Q: The target is a DUF302 domain-containing protein from Gemella.

Target sequence: MEKYLINDEFVNVKSRIEEYLEKNNIHQFLNINQGEYAKNVDLELEDIQYVIFGNPKVGTLLMQDDLYLSFNLPLKLLLIKREDKTEVLYEKPTSWLKEDHSDRIKEILPKMDNLYLDIIKHLEA

Starting antibody Fv: VH: QVQLVESGGGLVQPGGSLRLSCAASGFTISDDALSWVRQAPGKGLEWVSAITHYSDITYYADSVKGRFTISRDNSKNTLYLQMNSLRAEDTAVYYCARVLMNYLELQGMDVWGQGTLVTVSS VL: QSALTQPASVSGSPGQSITISCTGTSSEVDDYSDVSWYQQHPGKAPKLMIYGDDERPSGVSNRFSGSKSGNTASLTISGLQAGDEADYYCSSYNLLKDKTVFGTGTKVEIK

Structure prediction before any mutation:
């Protein structure tokens, strides 16, 4: 699990991720806020946002070669509020590689690792 | 508006080196993926190199890999192409271009500079 | 580096429609690749006319349309005008090889 502490407020980091996704034509499938769910049952929890995103064309290519990648896809980021900063977490897509994966999977998953790094660099800018 | 301006072209002998610059205005160079494309006199377009948005991930055509280096200086809003071990086949007009990204794919080049001529000749 | 195959030239009369083909291997042009098209007048930089197979940038006339079927992409220019006389290049991005490939270029002549 990769973790980055971004020196920016939670709401700003969320907004900058959404701007990045829109600019790069990346579909947002779901947003899940665990802190809001806790408030609905009168419990306290830090803001925790799950951002689920991807591209159906590329996802389909991967799942055609290994249907069980559907457990790992679409890609996701986890944001955790840390006072005036934000922790950003993701699982490296290359951690899903198996020896018997197709050349297509072996070429694409590293590019997804690079997409995450590009998002992190955007947030650190 | 949005503009790219290349400079640094000229005459150089085989085996020599040259550094091209591409100054951007109207947008922040770190916010976009960028590319170099060349065109030999009387010939078609040939992709040379690309660099991603905020990361330093770089890509090269096989014909230039190991000899050319793409880079940028965000403080100067400028893209560079360092060309080493130049050959006659590298003679071309060199364009820089802004790349439209679609997820993991380079979808097209929407803004182009005017080009700068590099001539490699004895 | 291979190039996508285009006809060397295509000609038409003012007001007619013409189509320029762009053919690659299955790894260059298929249902999962994206094709773009560029117009280039002599001495000028290329201009993006079509991206994502069939999308037009802002400011590009709807006389220009793109399509893709199998391993062939097509640019259609309807209502041909003198200003359309130029060289046209297709391009595709290969996700698996991290490379962009241009077509051989097509000269459009108005007669």
């Amino acid at each position: 699990m990769e973790k980055y502490l971004i020196n920016d407020e939670f709401v700003n980091v969320k907004s900058r991720i959404e701007e990045y996704l829109e600019k790069n034509n990346i579909h947002q499938f779901l947003n899940i806020n665990q802190g809001e769910y806790a408030k609905n049952v009168d419990l306290e929890l830090e803001d925790i946002q799950y951002v689920i995103f991807g591209n159906p064309k590329v996802g389909t290519l991967l799942m055609q070669d290994d249907l069980y990648l559907s457990f790992n896809l679409p890609l996701k980021l986890l944001l955790i509020k840390r006072e005036d900063k934000t922790e950003v977490l993701y699982e490296k897509p290359t951690s899903w590689l198996k020896e018997d994966h197709s050349d297509r999977i072996k070429e694409i998953l590293p590019k997804m690792d690079n997409l995450y790094l590009d998002i992190i660099k955007h947030l650190e800018a | 508006q949005v503009q790219l301006v290349e400079s640094g072209g000229g005459l150089v002998q085989p085996g020599g080196s040259l550094r091209l610059s591409c100054a951007a205005s109207g947008f922040t160079i770190s916010d976009d993926a960028l590319s170099w494309v060349r065109q030999a006199p009387g010939k078609g377009l040939e992709w040379v190199s690309a660099i991603t948005h905020y990361s330093d991930i770089t890509y090269y055509a096989d014909s230039v890999k190991g000899r050319f280096t793409i880079s940028r200086d965000n403080s100067k809003n400028t893209l560079y192409l360092q060309m080493n071990s130049l050959r006659a086949e590298d003679t071309a007009v060199y364009y820089c271009a802004r790349v439209l990204m679609n997820y993991l794919e380079l979808q097209g080049m929407d803004v182009w500079g005017q080009g700068t001529l590099v001539t490699v000749s004895s | 580096q291979s190039a996508l195959t285009q006809p060397a030239s295509v000609s038409g009369s003012p007001g007619q429609s013409i189509t320029i083909s762009c053919t690659g291997t299955s790894s260059e042009v298929d249902d999962y690749s994206d094709v773009s098209w560029y117009q280039q007048h002599p001495g000028k930089a290329p201009k993006l006319m079509i991206y994502g197979d069939d999308e037009r940038p802002s400011g590009v006339s709807n006389r220009f349309s793109g399509s893709k079927s199998g391993n062939t992409a097509s640019l259609t220019i309807s209502g041909l005008q003198a200003g359309d006389e130029a060289d046209y290049y297709c391009s595709s991005y290969n996700l698996l090889k991290d490379k962009t490939v241009f077509g051989t270029g097509t000269k459009v002549e108005i007669k």

A: All structures and binding effects here, however plausible, are computed rather than measured.

Q: Numbering each chain sequentially, what do heavy-chain A33G and Y103F do?

A: Ala33 has no lasting target contact. Tyr103 hydrogen-bonds backbone to backbone with target Asn24 and nestles against a largely hydrophobic patch including Ile26, Val58, Leu75, Met112 and Leu115. The design is a poorer predicted binder. Phe103 keeps most of these contacts, but heavy-chain Tyr54 loses its hydrogen bond to target His122. Either mutation could be responsible.

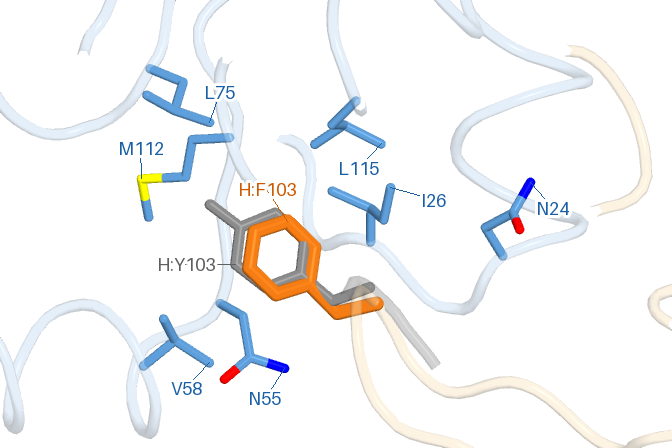
Heavy-chain Y103F, old side chain gray and new orange, with target Asn24, Ile26 and Leu115 in blue. In every panel, a dashed line is a polar contact in that particular model; the description keeps to bonds found in a majority of the models.

Q: What about heavy-chain Y103L with light-chain D98Y?

A: Tyr103 covers that patch, and Asp98 forms a salt bridge with target Lys111. The pair is expected to reduce affinity greatly. No reliable binding arrangement emerges, perhaps because both ring and charge pair are gone.

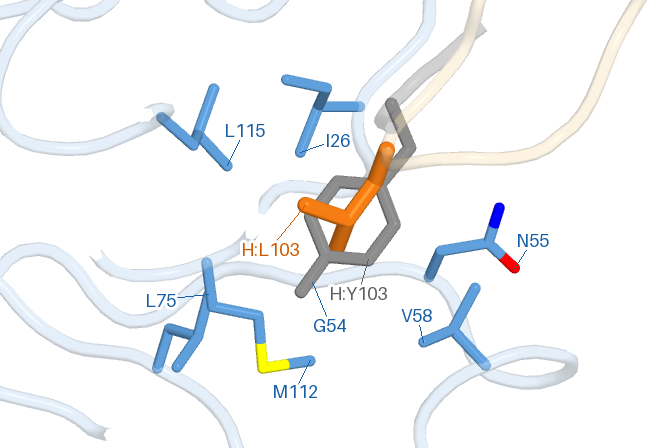
Heavy-chain Y103L amid target Ile26, Val58 and Met112.

Q: And heavy-chain D31E?

A: Asp31, in CDR-H1, makes a backbone hydrogen bond with target Lys23. Predicted affinity is essentially unchanged. Glu31 keeps the bond, which probably depends little on side-chain length.

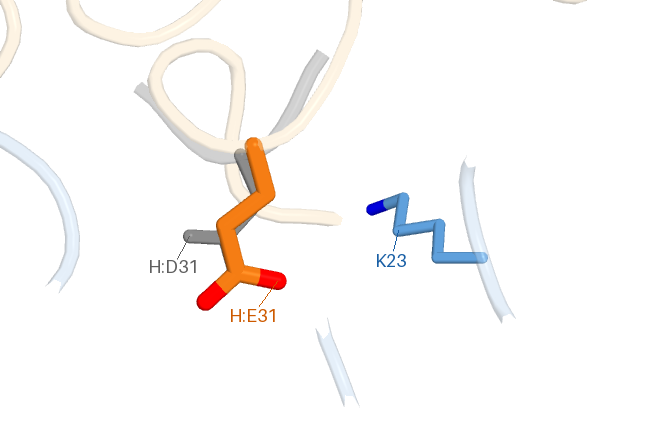
Heavy-chain D31E beside target Lys23.

Q: How do heavy-chain S55F and light-chain S33T fare?

A: Ser55 hydrogen-bonds to target Asp118, while Ser33 only grazes target Lys57. The modelled interface holds level. Phe55 gives up a hydrogen bond but lies against target Asn114 and Leu117, possibly an even trade. Thr33 stays peripheral.

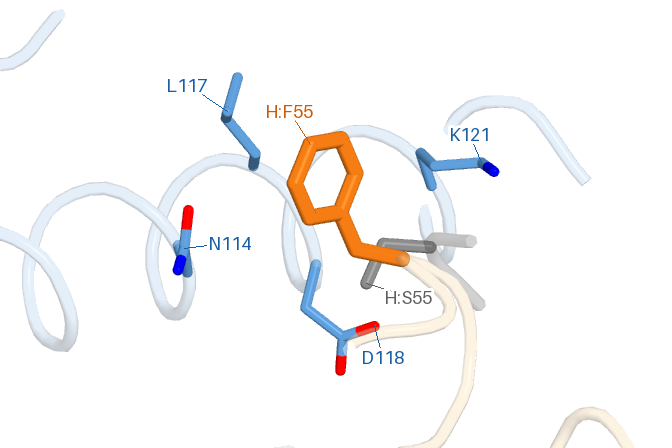
Heavy-chain S55F with target Asn114, Leu117 and Asp118.

Q: What happens with heavy-chain Y54L and Y103K?

A: Tyr54 touches target Tyr20, Asp118, Lys121 and His122, and Tyr103 occupies the hydrophobic patch. This design is predicted to bind far more weakly. Its placement is uncertain, but a charge probably suits that patch poorly, and losing the Tyr54 ring may add to the cost.

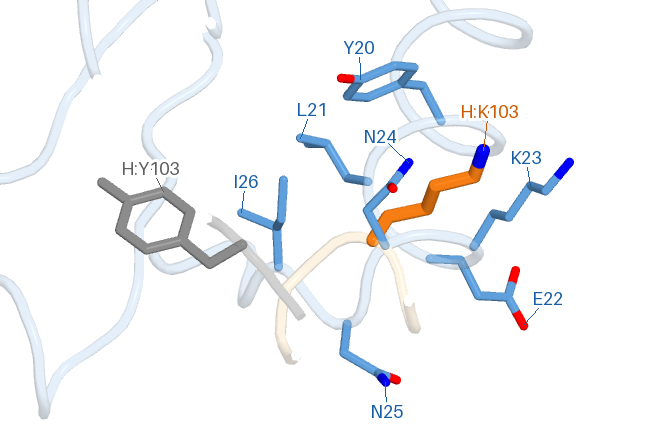
Heavy-chain Y103K overlaid on the parent's pose, near target Tyr20, Asn24 and Ile26.

Q: And heavy-chain D32W with light-chain Y32L?

A: Heavy-chain Asp32 pairs with target Lys23. Light-chain Tyr32 rests on target Lys57 and Leu61 and hydrogen-bonds to Gln64. Expected affinity stays about the same, so the starting design remains the parent. Trp32 leans on Lys23, and Leu32 still meets Lys57 and Leu61. The new packing may offset the lost Gln64 bond and lost salt bridges to Lys23 and Lys57.

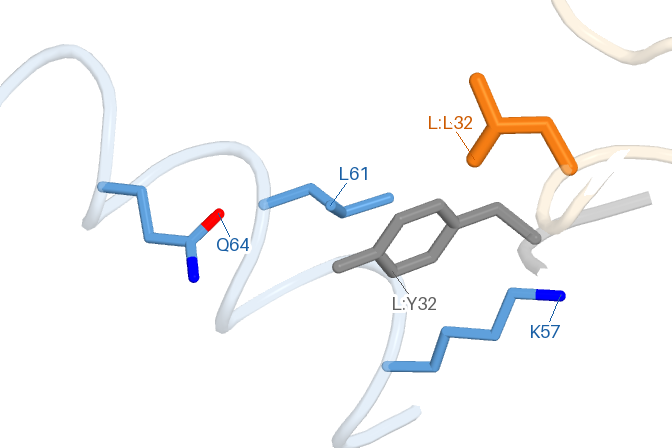
Light-chain Y32L with target Lys57, Leu61 and Gln64.

Q: What do heavy-chain H53Y and I57E do?

A: In CDR-H2, His53 hydrogen-bonds to target Asn24 and Asp118, and Ile57 touches target Asn114. The modelled interface improves, making this the parent. Tyr53 packs against target Tyr20, Asn24 and Leu115, Glu57 forms a salt bridge with target Lys111, and heavy-chain Tyr54 shifts along the helix toward that lysine. The larger ring, the charge pair or both may help.

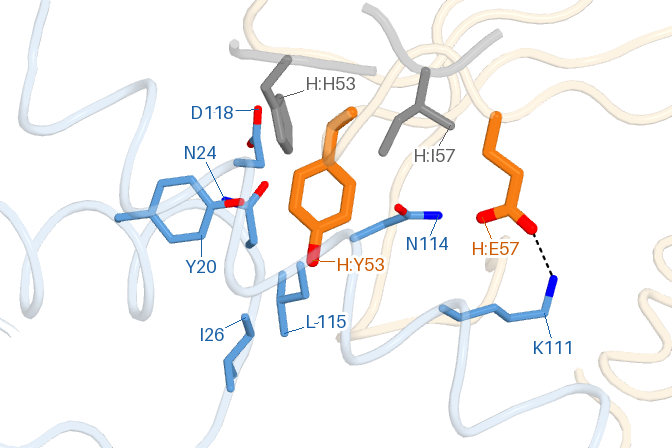
Heavy-chain H53Y and I57E with target Tyr20, Asn24, Lys111 and Leu115.

Q: How about heavy-chain Y103F with light-chain L96V?

A: Tyr103 sits on its patch, now without reaching target Leu75, and Leu96 touches target Arg104. The design is predicted to bind more tightly, and both mutations carry forward. Phe103 reaches Leu75, Val96 keeps Arg104, and light-chain Ser33 gains a backbone hydrogen bond with target Lys57. Given the earlier result alongside A33G, dropping the hydroxyl cannot be credited alone.

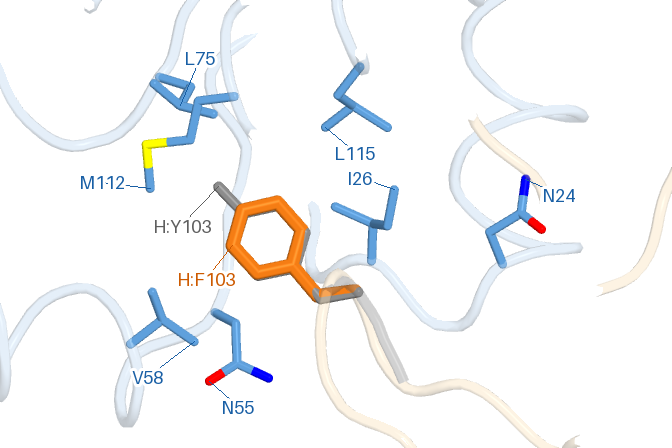
Heavy-chain Y103F among target Ile26, Leu75 and Met112.

Q: And heavy-chain F103V with light-chain D98Y?

A: Phe103 spans the patch, and Asp98 pairs with target Lys111 near Glu107. The result is a much poorer predicted binder. No dependable pose is found; valine may be too small, and tyrosine cannot supply the salt bridge.

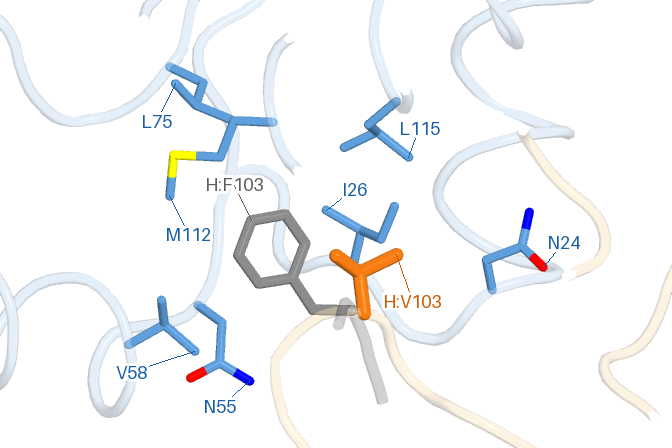
Heavy-chain F103V overlaid on the parent's pose, with target Ile26, Val58 and Leu75.

Q: What follows from heavy-chain Q107W and light-chain L95F?

A: Gln107 makes no persistent contact, while Leu95 fits against target Val58, Ile108 and Lys111. The modelled interface deteriorates sharply. Trp107 reaches target Asn25 and Phe95 adds target Leu61, but heavy-chain Tyr53 and Tyr54 lose target Leu115. The extra bulk may nudge the antibody out of position.

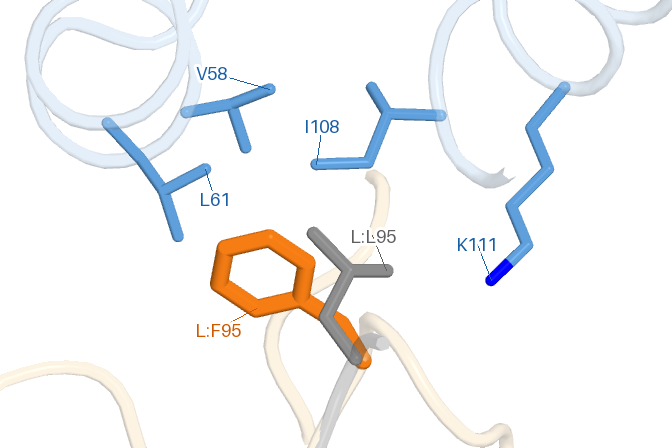
Light-chain L95F with target Val58, Leu61, Ile108 and Lys111.

Q: What about heavy-chain F103V with light-chain D31K?

A: Phe103 holds the patch, and Asp31 merely brushes target Lys57. Far weaker binding is predicted. The new contacts are unresolved, though the missing ring is again a suspect, and Lys31 might repel Lys57.

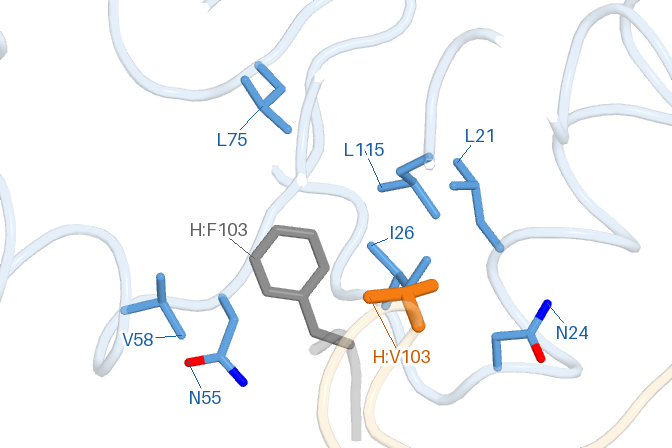
Heavy-chain F103V overlaid on the parent's pose, near target Asn24, Ile26 and Leu115.

Q: And heavy-chain F103N with E105Q?

A: Phe103 contacts the patch, while Glu105 hydrogen-bonds to target Asn55 and pairs with Lys57. Together the mutations are expected to reduce affinity severely. No trustworthy complex results, plausibly because a small polar residue faces hydrophobic ones and a salt bridge is lost.

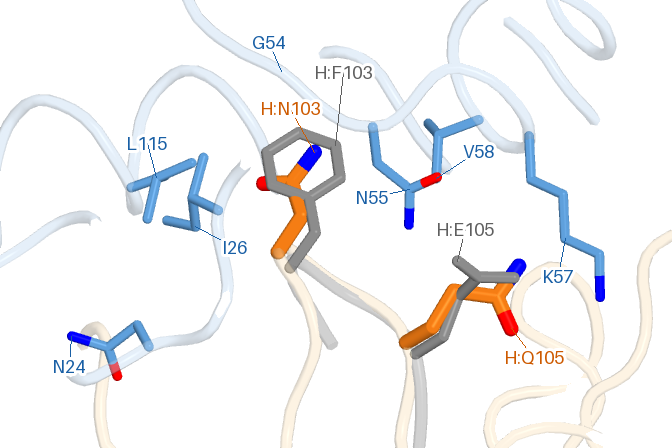
Heavy-chain F103N and E105Q with target Ile26, Asn55 and Lys57.

Q: What does heavy-chain N102E do?

A: Asn102, in CDR-H3, touches target Asn25 and hydrogen-bonds to Asn55. The mutation is expected to enhance affinity and joins the parent. Glu102 keeps only the Asn25 contact, while heavy-chain Asp31 gains a hydrogen bond to target His122. These contacts do not clearly explain the gain.

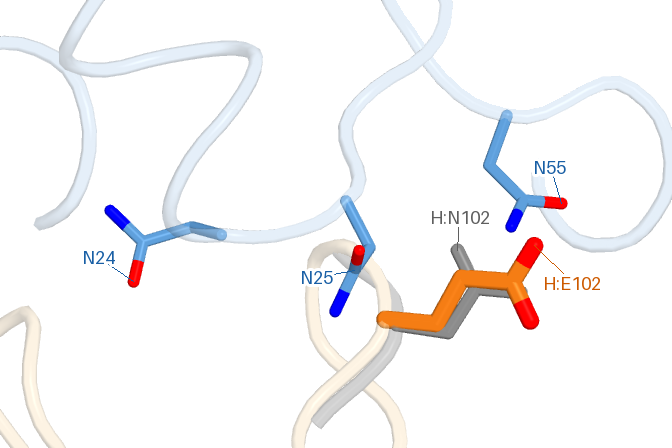
Heavy-chain N102E beside target Asn24, Asn25 and Asn55.

Q: How do light-chain S33D and D98N fare?

A: Ser33 has its backbone bond with target Lys57, and Asp98 its salt bridge with target Lys111. This is a poorer predicted binder than the parent. Asp33 loses contact, and Asn98 hydrogen-bonds to target Glu107 and Lys111, which may not make up for the losses.

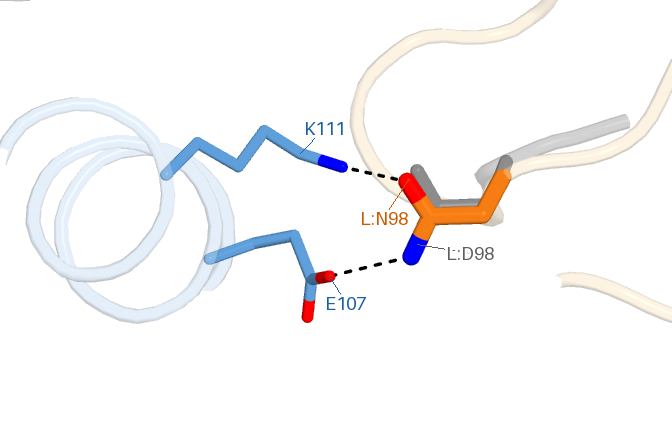
Light-chain D98N with target Glu107 and Lys111.

Q: Which design comes out best overall?

A: The one combining heavy-chain H53Y, I57E, N102E and Y103F with light-chain L96V, predicted to bind far more tightly than the start.

Its sequence: VH: QVQLVESGGGLVQPGGSLRLSCAASGFTISDDALSWVRQAPGKGLEWVSAITYYSDETYYADSVKGRFTISRDNSKNTLYLQMNSLRAEDTAVYYCARVLMEFLELQGMDVWGQGTLVTVSS VL: QSALTQPASVSGSPGQSITISCTGTSSEVDDYSDVSWYQQHPGKAPKLMIYGDDERPSGVSNRFSGSKSGNTASLTISGLQAGDEADYYCSSYNLVKDKTVFGTGTKVEIK

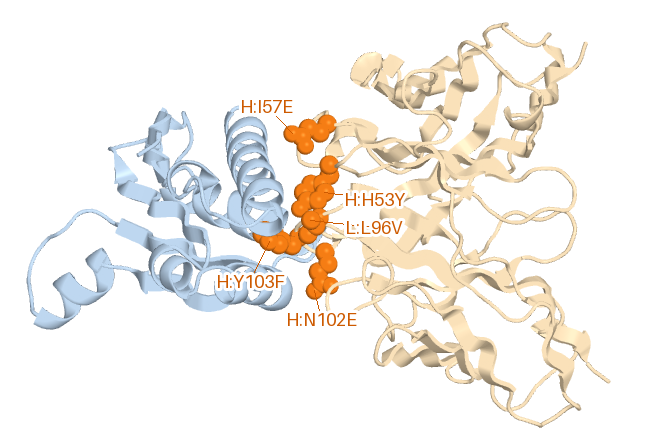
The final complex, target pale blue and binder pale orange, with mutated side chains as orange spheres.

Q: What does this target want from a binder?

A: The predictions favor an aromatic ring at heavy-chain 103, against the patch around target Ile26, Val58 and Leu115. Heavy-chain Tyr53 and Tyr54 and light-chain Leu95 add packing nearby. Acidic side chains meet the target's lysines: heavy-chain Asp32 at Lys23, heavy-chain Glu105 and light-chain Asp34 at Lys57, and light-chain Asp98 at Lys111. Glutamate at heavy-chain 102 is the only gain shown in isolation.

They disfavor aliphatic, small polar or charged residues at heavy-chain 103, removing the charge at light-chain 98, and added bulk at heavy-chain 107 plus light-chain 95, though each warning rests on paired mutations.